# Redesigning a minibinder against a GAF domain-containing protein

The target is a GAF domain-containing protein from Pseudomonadota.

Target sequence: MTDWTRSPFEPDIARLRRVPEVEAMLREVCDITGLGFAAIARVTDTHWVACQVLDRIDFGLKAGEELDLKTTICDEIRQCGWHVIIDHASDHPDWRTHHTPAMYGFESYISVPIRRDGEMFGTLCAIDPAPSRQPLALLYPRIQAIADQIAEQLELADDQSRDRQVSTR

Starting minibinder, 76 residues: NSYNFKFVRNFEDLMKALRDLLELADKEEAIEVFLVIFNDEKIEELIEERPEEFAEHGIRTAEDGEKYFREWVAQQ

Co-folded model of the target and the binder:
Amino acid sequence: MTDWTRSPFEPDIARLRRVPEVEAMLREVCDITGLGFAAIARVTDTHWVACQVLDRIDFGLKAGEELDLKTTICDEIRQCGWHVIIDHASDHPDWRTHHTPAMYGFESYISVPIRRDGEMFGTLCAIDPAPSRQPLALLYPRIQAIADQIAEQLELADDQSRDRQVSTR
Amino acid sequence: NSYNFKFVRNFEDLMKALRDLLELADKEEAIEVFLVIFNDEKIEELIEERPEEFAEHGIRTAEDGEKYFREWVAQQ
């Protein structure tokens, strides 16, 4: 049995796994950023859970697996509401000493909140062990738009589920 | 060089973020990207947290902020 089949987050994972647009969205994130790993994470005040991943670099994290919330930059995003962009962690004074890039072995990072009805569901994030070849800040509008589209797909899936549960024949 | 989008808390942080974008793109692209990142809702939040600081620059609403940032970029 995989971790996500026993998790209280399994409904979120299953929902996203059934939306073929999500796989294409993760491919788009990797393609436009040039970063080799992208994920949609469910992020709460206690848990960070990979809902869907695209892994071109053998980072090794799979859907259903968790990271220790307190070790992630996504926990900082959850608390402050802001995105994070790192082109070159070891070249930046604040990031070169930060525990997360060193712990997970990345040099480039972009992560944006996924919000539903003003509340944070989690993050759309991407990482690579190499510094980014381009300024990720200029890609932020495109990445945030993809995160907004993911939120729309979650709303559509919820509406379809509610319609089936309510609709009787 | 810059970690310009992690924790923008005040007017000076906003201006640093805008200057960083101008190092990466021309004026037109930099201001467009900046205003997408720091949209009306975010600017209103910052103004509400530090109203006297923003008022020193004539900024009391997100509309004031957008005008300020566009005019500032035009002078660069």
């Amino acid at each position: 049995m995989t971790d996500w089949t026993r998790s209280p987050f399994e409904p979120d994972i299953a929902r996203l796994r059934r939306v073929p647009e999500v796989e294409a969205m993760l491919r788009e994130v990797c393609d436009i950023t040039g970063l080799g790993f992208a994920a949609i994470a469910r992020v709460t005040d206690t848990h960070w859970v990979a809902c869907q991943v695209l892994d071109r670099i053998d980072f090794g994290l799979k859907a259903g697996e968790e990271l220790d919330l307190k070790t992630t930059i996504c926990d900082e995003i959850r608390q402050c509401g802001w995105h994070v962009i790192i082109d070159h962690a070891s070249d930046h004074p604040d990031w070169r000493t930060h525990h997360t890039p060193a712990m997970y072995g990345f040099e480039s990072y972009i992560s944006v909140p996924i919000r539903r009805d003003g509340e944070m569901f989690g993050t759309l994030c991407a990482i690579d062990p190499a510094p980014s070849r381009q300024p990720l800040a200029l890609l932020y509008p495109r990445i945030q738009a993809i995160a907004d589209q993911i939120a729309e797909q979650l709303e559509l899936a919820d509406d379809q589920s509610r319609d089936r549960q309510v609709s009787t024949r | 060089n810059s970690y310009n989008f992690k924790f923008v808390r005040n007017f000076e942080d906003l201006m640093k973020a805008l200057r960083d974008l101008l190092e990466l793109a021309d004026k037109e692209e930099a201001i467009e990207v900046f205003l997408v990142i720091f949209n009306d809702e975010k600017i209103e939040e910052l103004i509400e947290e530090r109203p006297e600081e923003f008022a020193e620059h004539g900024i009391r609403t997100a509309e004031d902020g957008e005008k300020y940032f566009r005019e500032w970029v035009a002078q660069q």

Every structure and outcome described here came from computation, and none was measured in an assay.

## 1. S2Q, R9M and L24F

The starting design served as the first reference, the best design so far. Its loop residue S2 grazed target H92, R9 had no stable partner, and L24, in helix 1, rested against target P135 and L138.

The variant's predicted interface was likely worse than that of the reference, and it was dropped. The binder could not be placed with confidence, so there were no reliable contacts with which to assign blame.

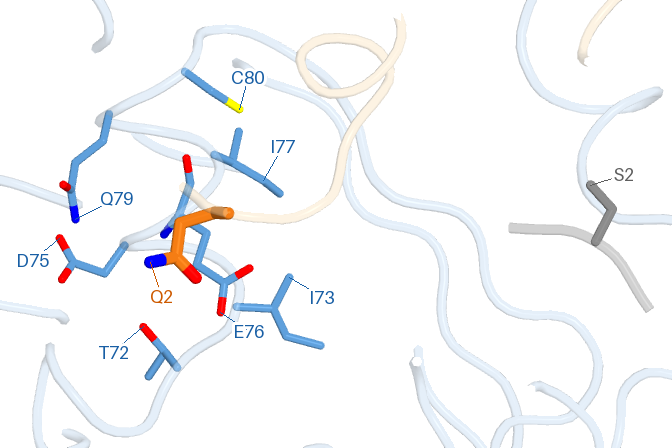
S2Q, with the variant overlaid on the earlier pose near target E76, I77 and C80; old side chains are gray, new ones orange and target residues blue. Each close-up shows one of several predicted models, with close polar atoms joined by dashes; a bond that most other predictions lack is treated as absent in the text.

## 2. R9K and L24Q

R9K kept a positive charge at a loop position without a lasting contact. L24Q put an amide in place of the leucine lying against target P135 and L138.

Predicted binding stayed put, and the reference was retained. K9 found no partner either, while Q24 kept P135 and lost L138. That leucine-to-leucine contact appeared dispensable.

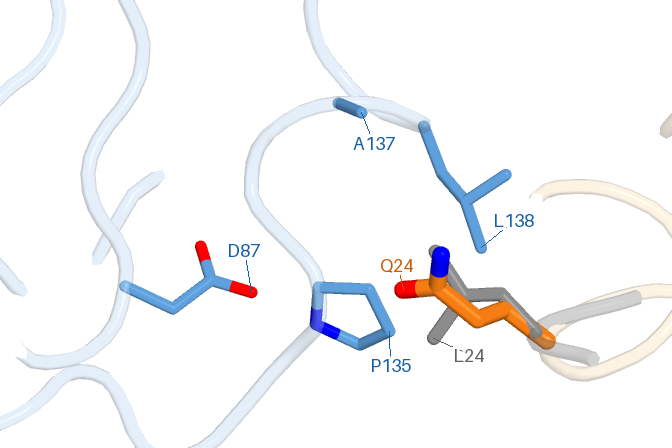
L24Q beside target P135, A137 and L138.

## 3. K6R

K6, in the binder's N-terminal loop, formed a salt bridge with target E76. Compared with the reference, K6R produced equivalent binding in the model and was not adopted. Arginine made the same bridge, suggesting that either basic side chain could serve.

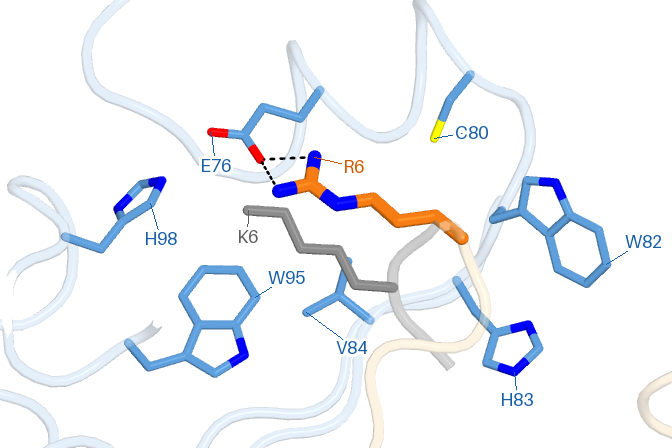
K6R with target E76, C80, W82 and W95.

## 4. E29Q, I37M and E45M

In helix 2, E29 brushed target L138 and I37 sat against target H83 and Y140. E45, in helix 3, made no consistent contact.

The modeled complex suggested that these replacements tightened binding greatly, and the variant became the reference. Q29 still only brushed L138, but M37 added target A137 to the old contacts, and M45 settled against target W82. Methionine is flexible and nonpolar, well suited to following an aromatic face. The added packing was a plausible source of the gain, as was the removal of two negative charges facing an acidic target, although no replacement was tested alone.

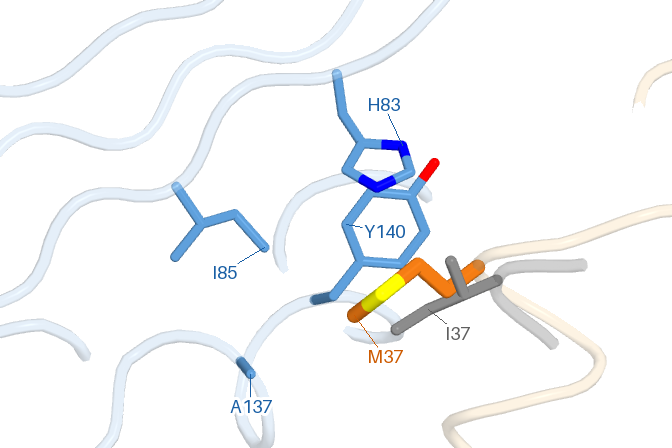
I37M among target H83, I85, A137 and Y140.

## 5. Y3R and M37F

Y3, in the N-terminal loop, lightly touched target I85 and A137. M37 lay against target H83, A137 and Y140.

The predicted interface was likely far worse than that of the reference, which stood. No trustworthy pose emerged. A rigid ring may not have fitted where methionine did, or arginine may have been unwelcome beside nonpolar I85 and A137.

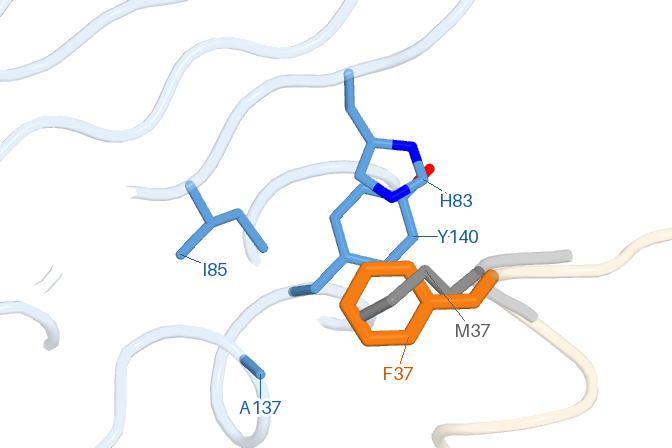
M37F with target H83, I85, A137 and Y140.

## 6. S2A, Y3Q and L24K

S2 skimmed target I85, H92 and W95, and Y3 skimmed target I85 and A137. L24 met target P135 and L138.

Predicted binding went down sharply, and the variant was discarded. A2 had no stable contact, Q3 lay against target H98 instead, and K24 kept only P135. Since losing L138 had been tolerated with glutamine, the displaced N-terminus seemed the likelier cause, though the lysine's charge could also have contributed.

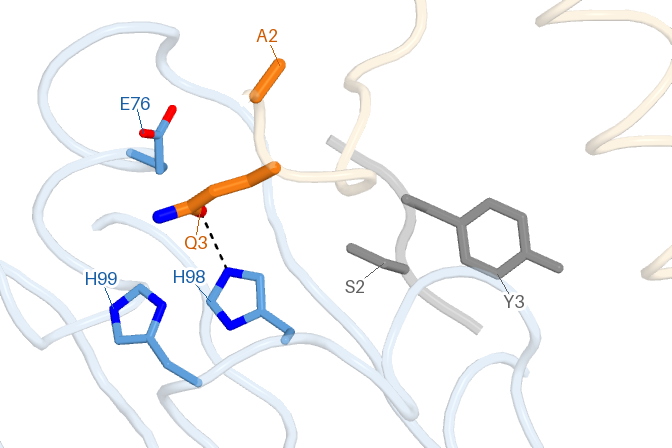
Y3Q and S2A, with the old binder overlaid on the new pose, near target E76, H98 and H99.

## 7. K42E

K42, in helix 3, lay along target W82 and hydrogen-bonded to target H83 and Y140. The replacement reversed its charge.

K42E produced predicted binding equivalent to that of the reference and was not kept. Glutamate held on to W82 but lost the hydrogen bonds, while binder F7 moved from target D94 to C80. Either those bonds contributed little or the rearranged loop compensated for them.

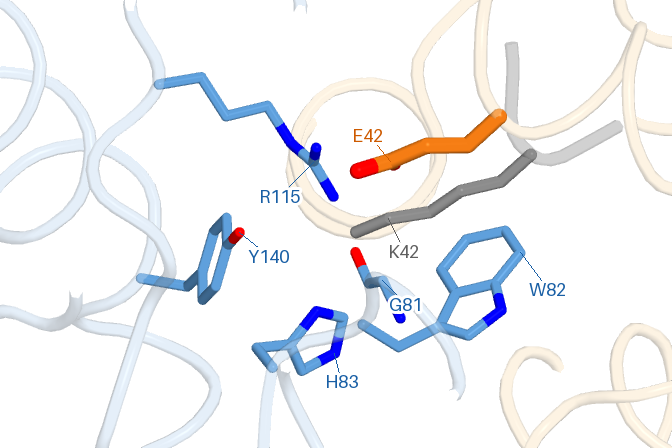
K42E beside target W82, H83, R115 and Y140.

## 8. L21D and K42L

L21, in helix 1, only just reached target A137 and L138. K42 contacted target W82 and made its hydrogen bonds to H83 and Y140.

The model suggested much looser binding, so the reference was unchanged. The binder's position became uncertain. Position 42 had already lost its hydrogen bonds without penalty, which cast suspicion on placing aspartate in a nonpolar setting, perhaps one needed for the binder's own fold. Leucine at 42 could not be cleared, however.

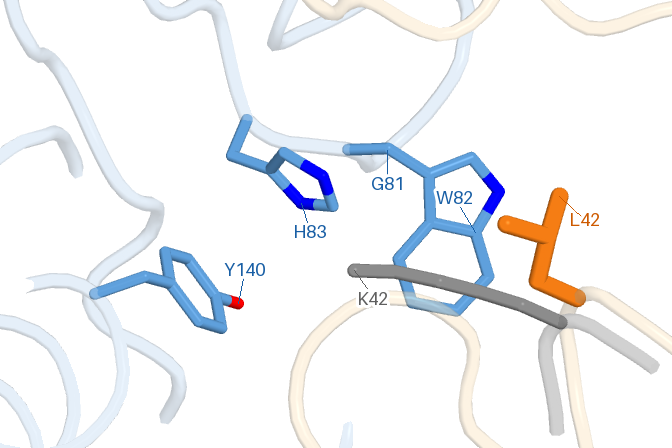
K42L with target G81, W82, H83 and Y140.

## 9. N1Q and F7G

Both replacements fell in the N-terminal loop, where N1 grazed target D87 and F7 leaned against target D94.

The predicted interface was likely better than that of the reference, and this variant took its place. Q1 touched target D91 only lightly, and G7 did the same with target W82 and H83. The new interactions came from their neighbors: binder S2 met D91, while N4 lay against target H92 and hydrogen-bonded to W95. Trading a bulky ring for glycine may have freed the loop to settle, but its effect was not separated from that of N1Q.

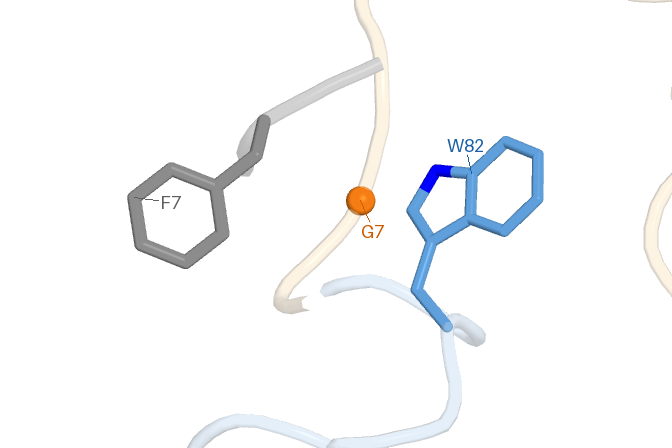
F7G near target W82, with the old binder overlaid on the new pose.

## 10. L21M

L21, in helix 1, still made only marginal contact with target A137 and L138. With L21M, predicted binding fell steeply, and leucine was retained.

M21 sat more firmly against A137, yet binder S2 lost target D91 and N4 lost its hydrogen bond to target W95. The local contact did not explain the decline. Branched leucine may have supported the binder's shape, and thus the distant loop, in a way that methionine could not.

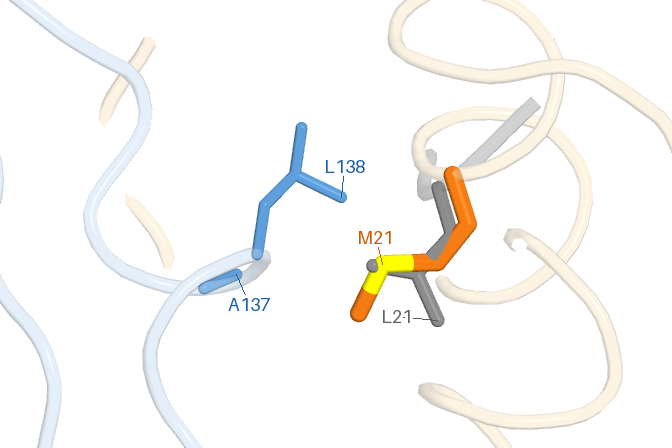
L21M beside target A137 and L138.

## 11. F5Y and K6I

In the reference loop, F5 lay against target I85 and shared a backbone hydrogen bond with it. K6 now formed a salt bridge with target D94 and rested on W95.

The pair produced far looser binding in the model and was set aside. Y5 touched target H83 and I85 without the backbone bond, and I6 lay against target E76, C80 and V84. Binder S2 switched from target D91 to H92. The new packing apparently could not repay the loss of the backbone bond and salt bridge.

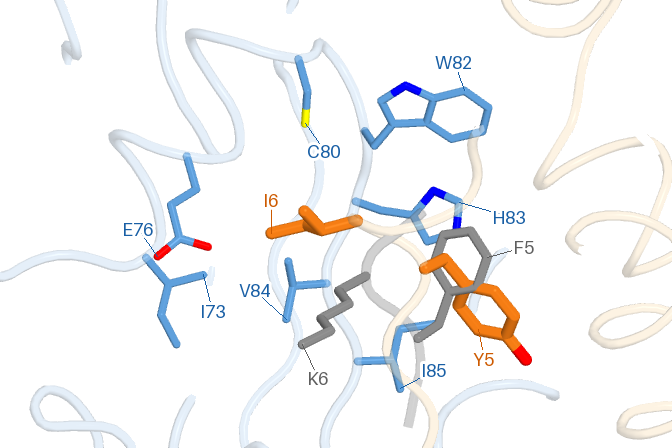
K6I and F5Y with target E76, C80, H83, V84 and I85.

## 12. Y3F, K6E and V8L

In the same loop, Y3 made a backbone hydrogen bond with target D87, K6 engaged target D94 and W95, and V8 brushed target W82.

The modeled complex suggested that binding loosened greatly, and none of the replacements was kept. L8 gained a fuller contact with W82, but F3 lay against target A137 without its backbone bond, and E6 scarcely reached W95. Binder F5 also lost its bond to target I85, and S2 left target D91. Repulsion between E6 and D94 could have unseated the loop, though the other replacements might have shared responsibility.

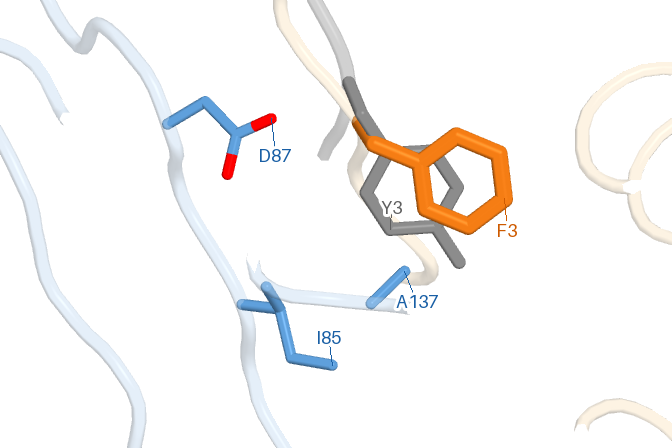
Y3F beside target I85, D87 and A137.

## 13. F5K

F5 held target I85 through both side-chain packing and a backbone hydrogen bond. With lysine at this loop position, the predicted interface was likely better, and the variant became the reference.

The pose shifted, bringing K5 against target C80 and W82. Binder Q1 gained a backbone hydrogen bond with target D87, and S2 bonded to the backbone of target I85 and met H92. In exchange, S2 left D91 and N4 gave up H92 and W95. The benefit probably came from realigning the loop along the target's strand. Lysine may have suited the new site because its carbon chain could lie on tryptophan while its charged tip stayed exposed.

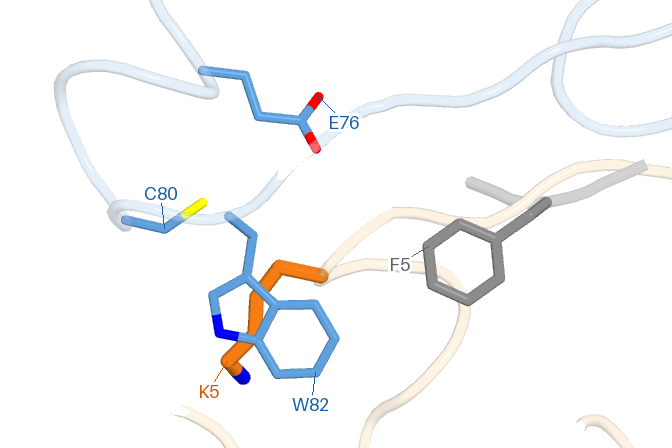
F5K near target E76, C80 and W82, with the old binder overlaid on the new pose.

## 14. L24F

L24, in helix 1, still contacted target P135 and L138. With L24F made alone, predicted binding held level, and leucine stayed.

Like glutamine and lysine before it, phenylalanine retained only P135, consistent with a tolerant site at the interface's edge. This hinted that S2Q or R9M had harmed the first variant, although the background had since changed.

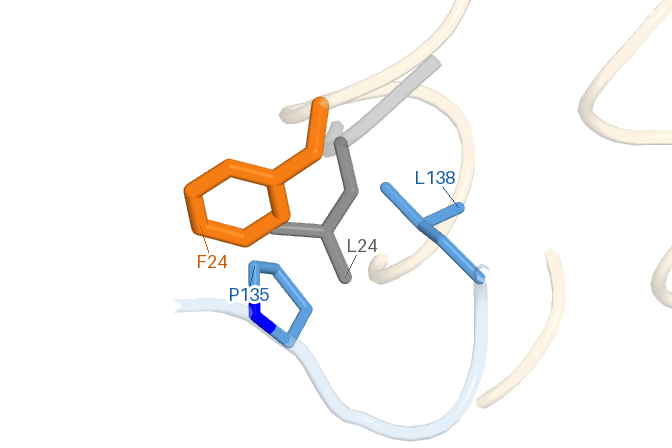
L24F beside target P135 and L138.

## 15. Q1N and V36A

Q1 made a backbone hydrogen bond with target D87, and V36, in helix 2, rested against target Y140 and P141.

The variant gave equivalent predicted binding and did not displace the reference. N1 kept the bond, as was reasonable for a main-chain interaction, and A36 still reached both partners. A methyl group seemed sufficient there.

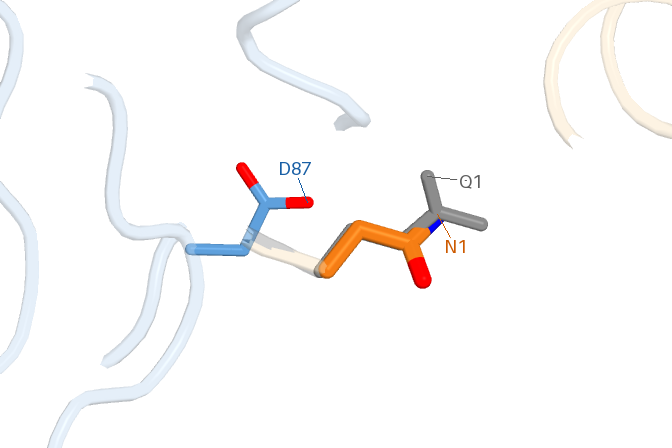
Q1N beside target D87.

## 16. Y3D, K5E and E41L

Y3 now shared a backbone hydrogen bond with target I85 and lay against I85 and A137. K5 contacted target C80 and W82, and E41, in helix 3, formed a salt bridge with target R115.

The model suggested far weaker binding, and the variant was dropped. Neither D3 nor E5 held a contact, and L41 merely grazed R115. Binder Q1 and S2 lost their bonds to target D87 and I85, and S2 also left H92. Two new carboxylates probably drove the loop from a surface bordered by acidic residues, with the broken salt bridge a possible further cost.

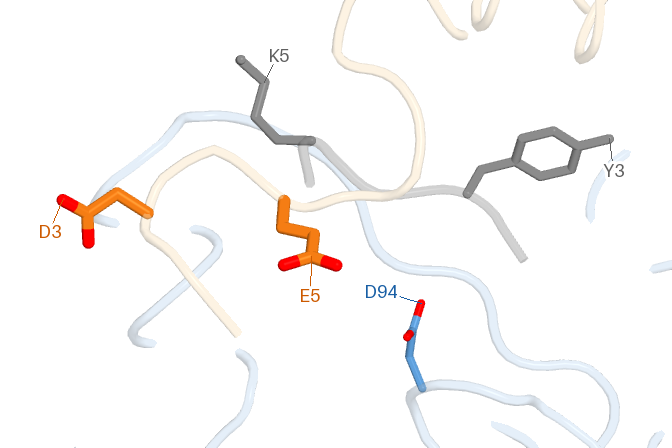
K5E and Y3D near target D94, with the old binder overlaid on the new pose.

## 17. S2G and K42V

S2 hydrogen-bonded to target W95 and the backbone of I85, and also contacted H92. K42 lay against target W82 and H83, bonding to H83 and Y140.

The predicted interface was likely much worse than that of the reference, which was retained. G2 only skimmed its former partners, and V42 kept just W82. Binder N4 lost a hydrogen bond to target E76, and F38 lost contact with target H83. Removing the serine hydroxyl plausibly loosened the loop, while short, branched valine may have served helix 3 poorly.

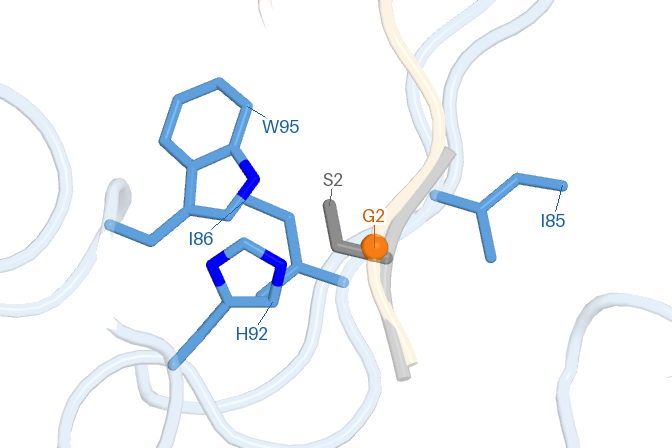
S2G among target I85, I86, H92 and W95.

## 18. K5L, V8I and M45V

Loop residues K5 and V8 and helix 3 residue M45 all lay against target W82, with K5 also touching C80.

Predicted binding went down greatly, and the reference stood. L5 kept both contacts, but I8 and V45 had no stable partners. Binder Y3 lost its packing and backbone bond with target I85, and N4 lost its bond to target E76. New contacts from binder S2 to target W95 and A25 to L138 did not compensate. Valine was probably too short to replace M45, and uncovering W82 while disturbing the loop could account for the decline.

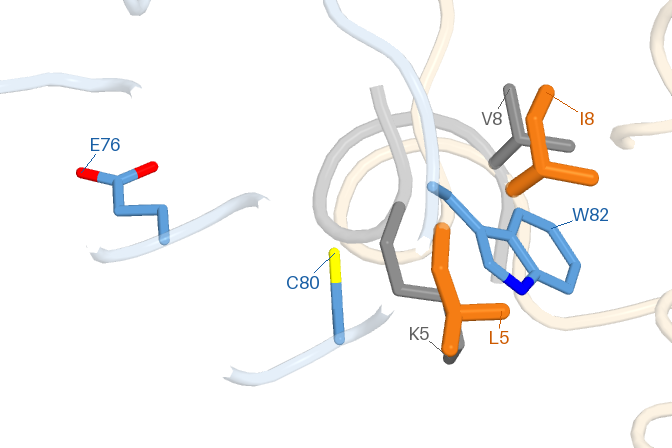
K5L and V8I with target E76, C80 and W82.

## The best design

The best design was variant 13, carrying N1Q, F5K, F7G, E29Q, I37M and E45M. It was predicted to bind far better than the starting design, with a confidently modeled interface.

Final sequence: QSYNKKGVRNFEDLMKALRDLLELADKEQAIEVFLVMFNDEKIEMLIEERPEEFAEHGIRTAEDGEKYFREWVAQQ

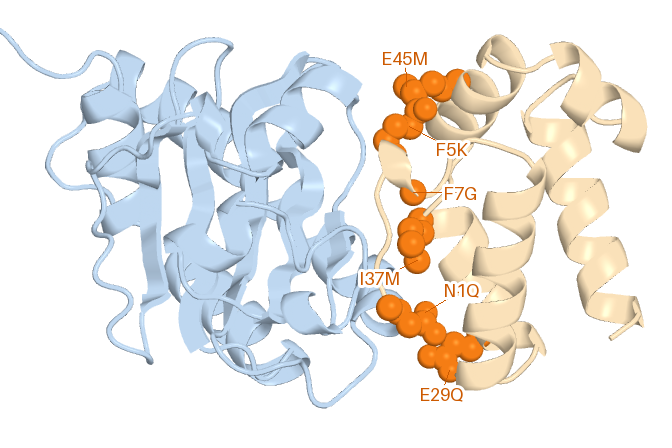
The whole final complex, with the target pale blue, the binder pale orange and side chains that differ from the start as orange spheres.

## What the target wants from a binder

The predictions favored covering target W82 with nonpolar atoms, supplied by binder K5, V8, F38, K42, M45 and L46. Helix 2 extended this surface, with V33 against target L138 and P141, V36 against Y140 and P141, and M37 against H83, A137 and Y140. Long, flexible methionines at 37 and 45 were favored, though they arrived together with Q29.

The predictions also favored an N-terminal loop aligned with target I85 and D87 through the backbones of binder Q1 and Y3. The preferred loop had a small hydroxyl side chain at 2, tyrosine at 3, asparagine at 4 bonding to target E76, lysine at 5, a basic residue at 6 and glycine at 7. In helix 3, E41 paired with target R115, though its contribution was never isolated.

Binder position 24 accepted glutamine or phenylalanine, 36 accepted alanine, and 42 accepted glutamate. The predictions argued against replacing L21, despite its slight contact with the target. More tentatively, because the replacements came in groups, they disfavored acidic residues at 3, 5 or 6, loss of the hydroxyl at 2, a rigid ring at 37, and leucine or valine at 42. Extra local packing was repeatedly a poor trade when the N-terminal loop lost its hydrogen bonds.